# An antibody Fv against Alicyclobacillus ribosomal protein L7Ae

The starting design was an antibody Fv that sat across two neighbouring patches of Alicyclobacillus ribosomal protein L7Ae. All structures and changes in binding described here were computed, not measured.

Target: MPDAAAVLSLLGMARRARAAIDGQDRILAAISSGQAKLVIVAFDSGLNGRKKMFDKTSYYHVPIVEFGDKAELGKAIGRKEAAAIAIVEDGFANKLRSRIGETLGGGAFDENSSV

Starting design: VH: EVQLVESGGGLVQPGGSLRLSCATSGFTFSDYEMSWVRQPPGKALEWLGFITSKAFGETTEYSASVKGRFSISRDNSQSILYLQMNTLRAEDSATYYCARSEEDNFGMDYWGQGTSVTVSS VL: DIVMTQSPSSLAVSAGEKVTMSCKSSQSLYFSSNKKNFLAWYQQKPGQSPKLLIYWASTRASGVPDRFTGSGSGTDFTLTINGVQAEDLAVYYCKQDYLLQTFGGGTKLELK

Numbering is sequential along each chain, with H: marking the heavy chain, L: the light chain and no prefix the target.

The heavy chain gathered around R16, on a target helix. H:E33 formed a salt bridge with it, and H:F50, H:T52, H:F56 and H:F106 packed against it, while H:E103 and H:D104 paired with R18 in the adjoining loop. The light chain covered the second patch, with CDR-L1 against E89 and D90, and CDR-L3 spanning M13, F92 and K95.

Each trial was compared with the reference, the best design up to that point.

## Trial 1: H:F50Y

H:F50Y ranked far worse, and the starting design remained the reference. The CDR-H2 phenylalanine had packed against R16, but the variant gave no reliable pose from which to read contacts. Tyrosine adds only a hydroxyl, which may have been buried without a partner.

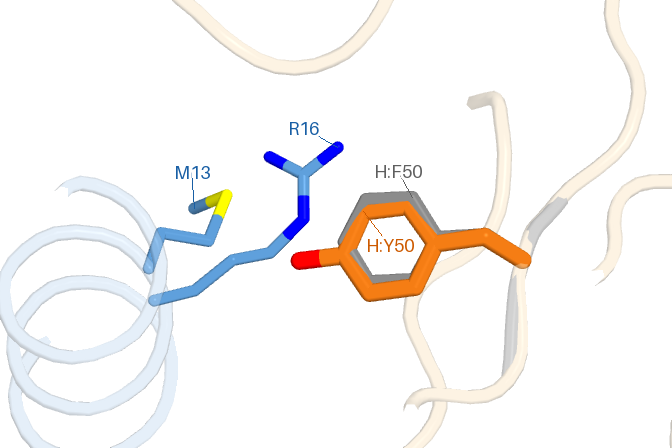
H:F50Y near target M13 and R16, laid onto the earlier design's pose, with the old side chain gray, the new one orange and target residues blue. Throughout, dashed lines are the polar contacts of just the one model drawn; the description keeps to bonds found in a majority of the models.

## Trial 2: H:F56L and L:N34R

Predicted binding was stronger with H:F56L and L:N34R, and both were carried forward. In CDR-H2, the phenylalanine had lain against R15 and R16, whereas leucine kept only R16. In CDR-L1, an asparagine with no steady contact became an arginine close to R18, a normally repulsive pairing. L:S32 also lost its hydrogen bond to the D90 backbone. These contacts did not explain the gain, and neither substitution could be credited alone.

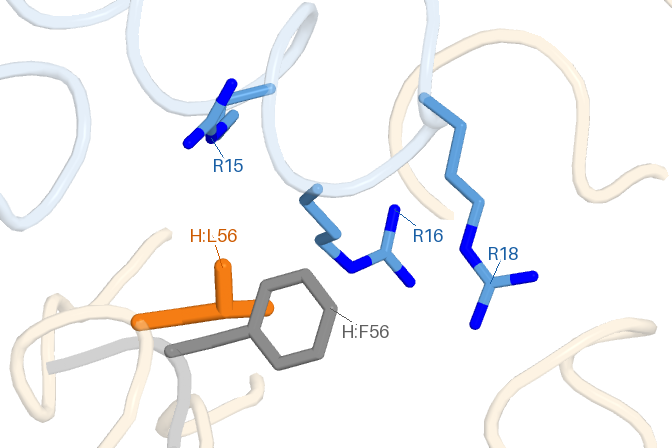
H:F56L with target R15, R16 and R18.

## Trial 3: H:L56R and L:S32G

Combining H:L56R with L:S32G made the design far less likely to bind, by the model, and both were dropped. The leucine had packed on R16 and the CDR-L1 serine had hydrogen-bonded to E89; the variant could not be placed with confidence. Arginine may have been repelled by the target's arginines, while glycine removed a hydroxyl and may have loosened the loop. Either could have been responsible.

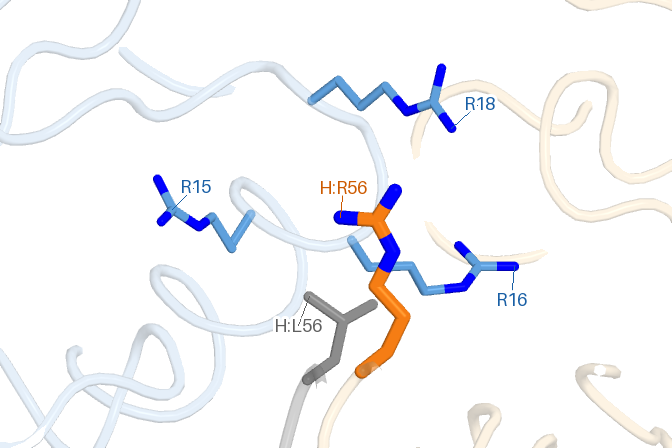
H:L56R with target R15, R16 and R18.

## Trial 4: H:A55S and H:E102D

The design with H:A55S and H:E102D ranked better and became the reference. H:A55 in CDR-H2 had only grazed G78, and serine made no steady contact. Nor did either acid at H:102 in CDR-H3. Elsewhere, hydrogen bonds returned between L:Q27 and K95 and between L:S32 and the D90 backbone. The benefit may have been indirect, through loop shape, and could not be assigned to either substitution.

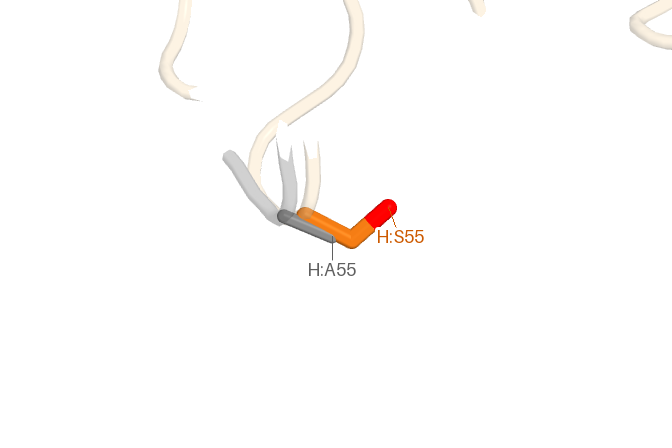
H:A55S, with no target residue close enough to be drawn.

## Trial 5: H:F50W

With H:F50W the design was predicted to bind more tightly, so tryptophan was kept. It packed against R16 as phenylalanine had, although H:E33 and H:L56 stopped packing on that residue. The broader ring plausibly offered a better surface for the arginine's flat, charged end. Since this larger residue fitted, the earlier result with tyrosine pointed to its hydroxyl more than its size.

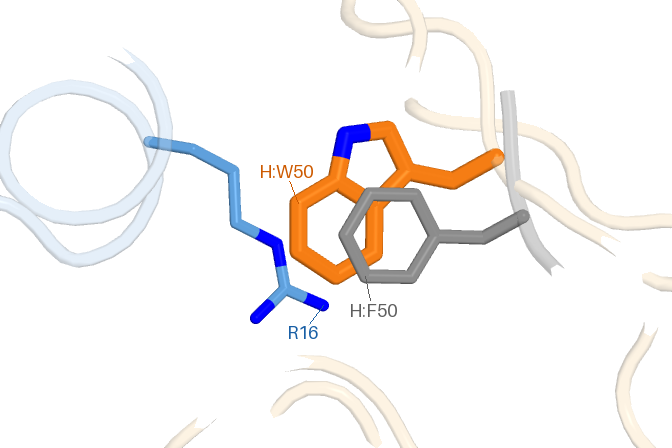
H:F50W with target R16.

## Trial 6: L:F31L

The modelled interaction got stronger with L:F31L, which joined the reference. This CDR-L1 phenylalanine had touched A17, E89 and F92, while leucine touched only E89. Across the interface, H:E33 regained its packing on R16, H:L56 reached R15 and H:F106 reached R18, though H:E61 left M13. The smaller side chain may have let the heavy chain settle more closely against the arginines.

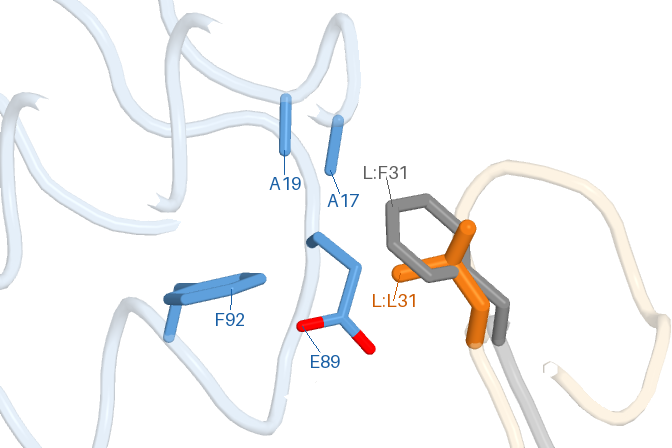
L:F31L with target A17, A19, E89 and F92.

## Trial 7: L:F38T

L:F38T weakened predicted binding and was not kept. The CDR-L1 phenylalanine had only brushed R16 and A17, and threonine had no steady contact. Packing was lost between H:E33 and R16, H:F106 and R18, and L:L99 and K95, although H:E61 picked up M13 and L:S33 picked up V88. The ring may have supported neighbouring loops in a way that small, polar threonine could not.

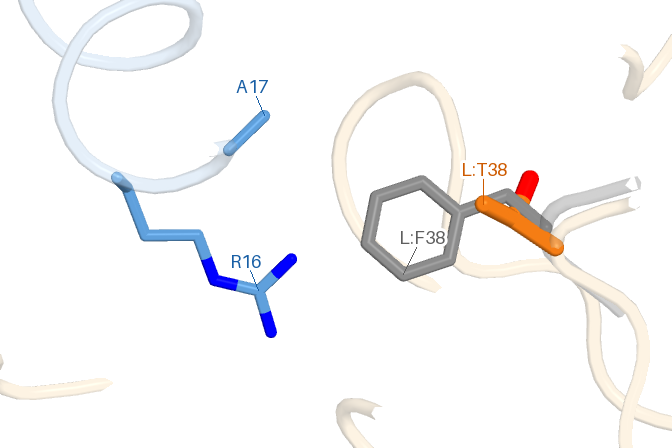
L:F38T with target R16 and A17.

## Trial 8: H:F106Y

H:F106Y ranked about the same, and the reference kept phenylalanine. That CDR-H3 ring had packed against R16, A17 and R18. Tyrosine retained the R16 packing and made hydrogen bonds to the R16 backbone and to R18. The polar contacts apparently just made up for the lost packing.

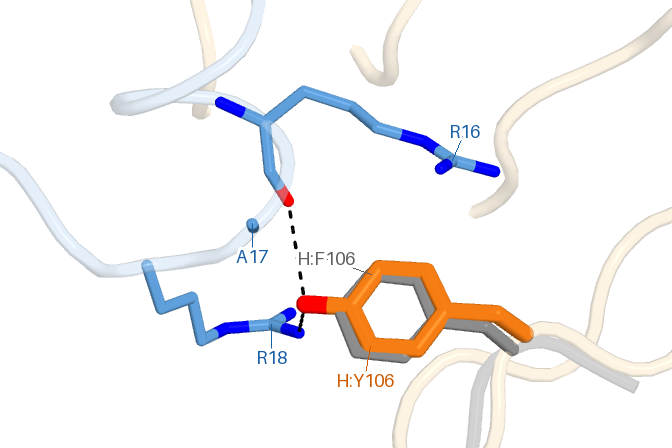
H:F106Y with target R16, A17 and R18.

## Trial 9: L:S32A

Predicted binding became much weaker with L:S32A, so serine stayed. It had hydrogen-bonded to E89 and to both the side chain and backbone of D90, while also packing on D90. Alanine kept only the backbone hydrogen bond to E89. Heavy-chain packing on R15, R16 and R18 thinned too, and a restored salt bridge from H:D104 to R18 did not compensate. The hydroxyl appeared to anchor CDR-L1 to the acidic pair, consistent with the earlier glycine variant.

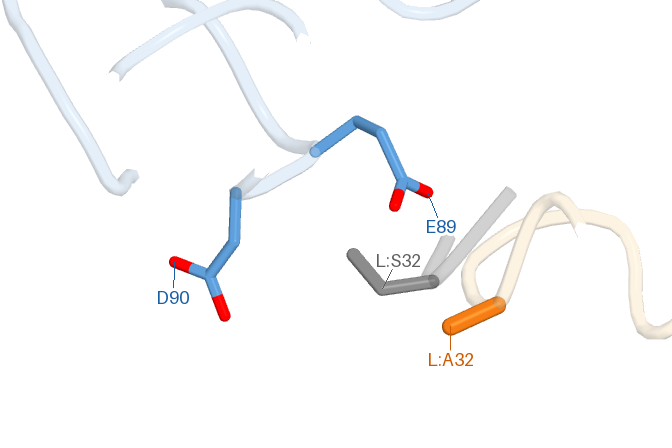
L:S32A with target E89 and D90.

## Trial 10: H:F106L and L:L31F

Together, H:F106L and L:L31F ranked far worse, and neither was retained. Leucine at H:106 only skimmed R16, giving up the ring's packing on R16, A17 and R18. The restored L:F31 reached beyond E89 to A17, A19 and F92, while H:L56 lost R15. Phenylalanine at L:31 had already compared poorly with leucine, and losing the CDR-H3 ring probably added to the cost, though this trial could not separate them.

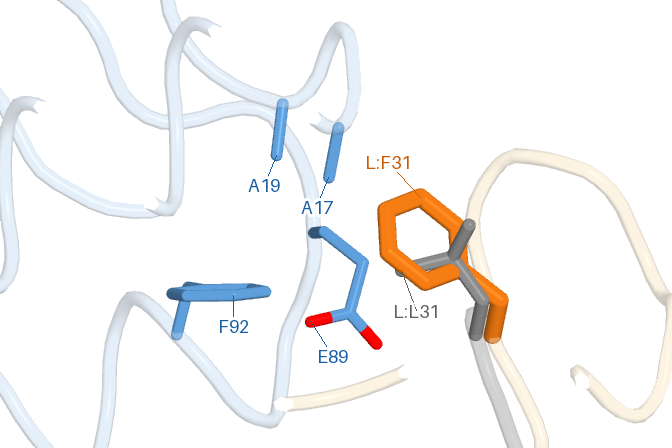
L:L31F with target A17, A19, E89 and F92.

## Trial 11: L:F38M and L:L100M

The variant carrying L:F38M and L:L100M was predicted to bind much more weakly and was set aside. Methionine at L:38 lost the ring's faint contact with R16 and A17. At L:100 in CDR-L3, leucine's packing on M13 dwindled to a light touch. Both H:E103 and H:F106 lost contacts with R18, although H:D104 paired with it. Flexible methionines may have held the surface less firmly, but the share of each was unknown.

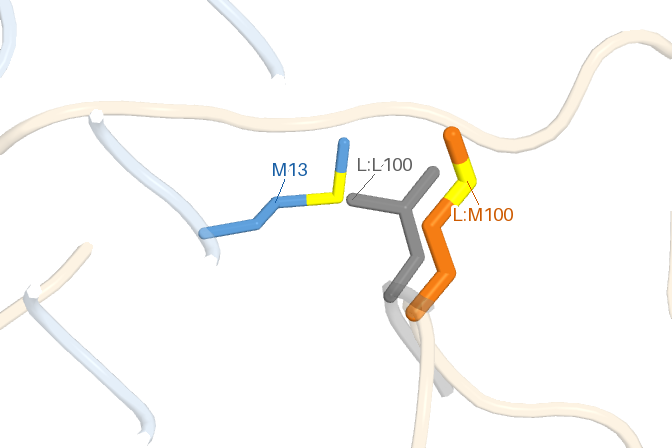
L:L100M with target M13.

## Trial 12: H:E103W

H:E103W left the design far less likely to bind, by the model, and the reference stood. The CDR-H3 glutamate had made a backbone hydrogen bond to R18, which gave way to tryptophan packing on the same residue. H:T52 lost R16, H:L56 lost R15, and L:S32 lost a hydrogen bond to D90. The bulky ring may have shifted the Fv, and it also removed a negative charge beside a positive patch.

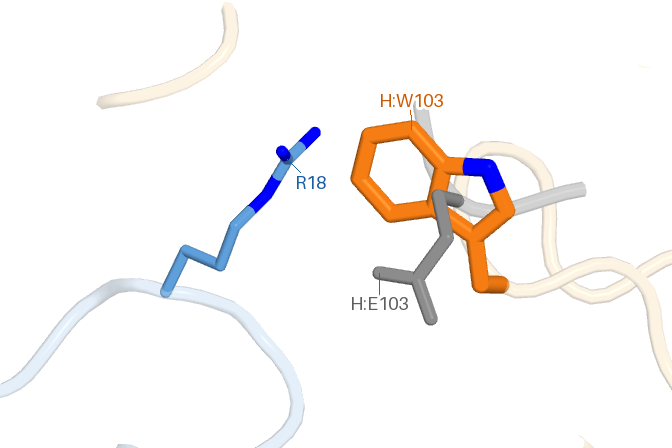
H:E103W with target R18.

## Trial 13: L:L99D

The modelled interaction got much weaker with L:L99D, which was discarded. The CDR-L3 leucine had nestled against M13, F92 and K95. Aspartate hardly reached M13 or K95 and formed no salt bridge with the lysine, while H:F106 lost A17 and R18. A short, charged side chain was probably ill suited to this largely hydrophobic spot.

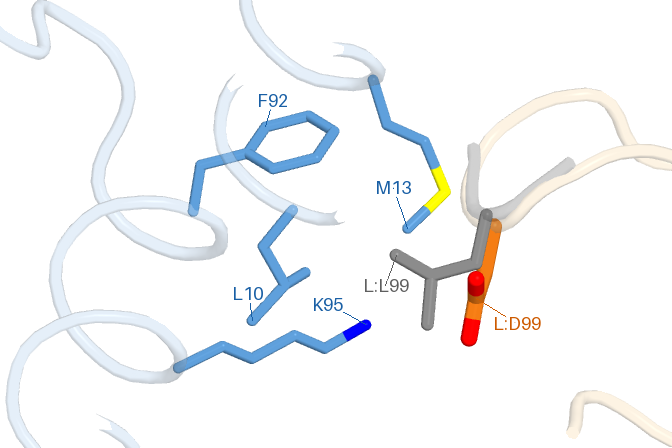
L:L99D with target L10, M13, F92 and K95.

## Trial 14: L:L99F

L:L99F ranked far worse, leaving leucine in place. Phenylalanine kept F92 and K95 but exchanged M13 for L10. Meanwhile H:T52, H:L56 and H:E103 lost contacts with R16, R15 and R18 respectively, despite new polar contacts from H:D104 and L:S33. Taken with the aspartate result, this suggested that the site needed leucine's shape as well as its hydrophobicity.

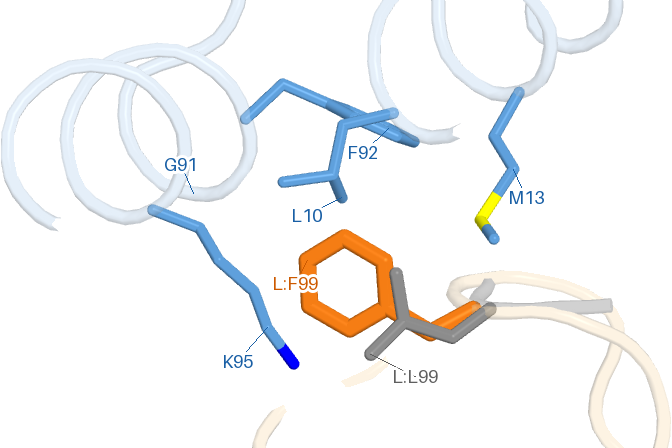
L:L99F with target L10, M13, G91, F92 and K95.

## Trial 15: H:G57A

Predicted binding was weaker with H:G57A, and glycine was retained. Its slight contact with G78 became packing by the alanine, but H:T52 lost R16 and H:F106 lost A17 and R18. The added methyl group may have nudged CDR-H2 outward or restricted a backbone shape that glycine allowed.

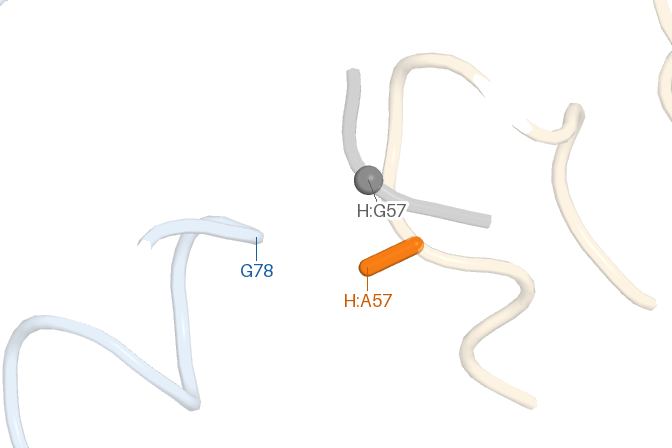
H:G57A with target G78.

## The final design

The best design overall came from trial 6 and ranked far better than the start, with a confidently predicted interface. It carried H:F50W, H:A55S, H:F56L, H:E102D, L:F31L and L:N34R.

Final design: VH: EVQLVESGGGLVQPGGSLRLSCATSGFTFSDYEMSWVRQPPGKALEWLGWITSKSLGETTEYSASVKGRFSISRDNSQSILYLQMNTLRAEDSATYYCARSDEDNFGMDYWGQGTSVTVSS VL: DIVMTQSPSSLAVSAGEKVTMSCKSSQSLYLSSRKKNFLAWYQQKPGQSPKLLIYWASTRASGVPDRFTGSGSGTDFTLTINGVQAEDLAVYYCKQDYLLQTFGGGTKLELK

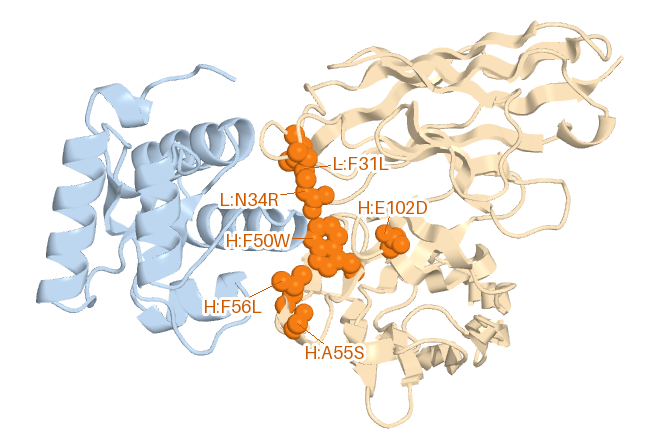
The final complex, with the target pale blue, the binder pale orange and side chains that differ from the start as orange spheres.

## What the predictions favored for this target

Around R16, the predictions favored aromatic packing backed by acids. Tryptophan was best at H:50, either phenylalanine or tyrosine served at H:106, and H:E33 and L:D97 supplied salt bridges. Beside R18, glutamate was preferred to tryptophan at H:103.

At E89 and D90, they favored the small hydrogen-bond donor L:S32, with L:Y98 also bonding to E89 and leucine replacing the bulkier ring at L:31. The surface formed by M13, F92 and K95 suited leucine at L:99, with L:L100 alongside on M13.

The changes to avoid, by the model, were tyrosine at H:50, loss of the L:S32 hydroxyl, and aspartate or phenylalanine at L:99. L:F38 and H:G57 were also best left alone, despite their faint contacts. An added contact was no guarantee of stronger predicted binding, since it often came with losses around R15, R16 and R18.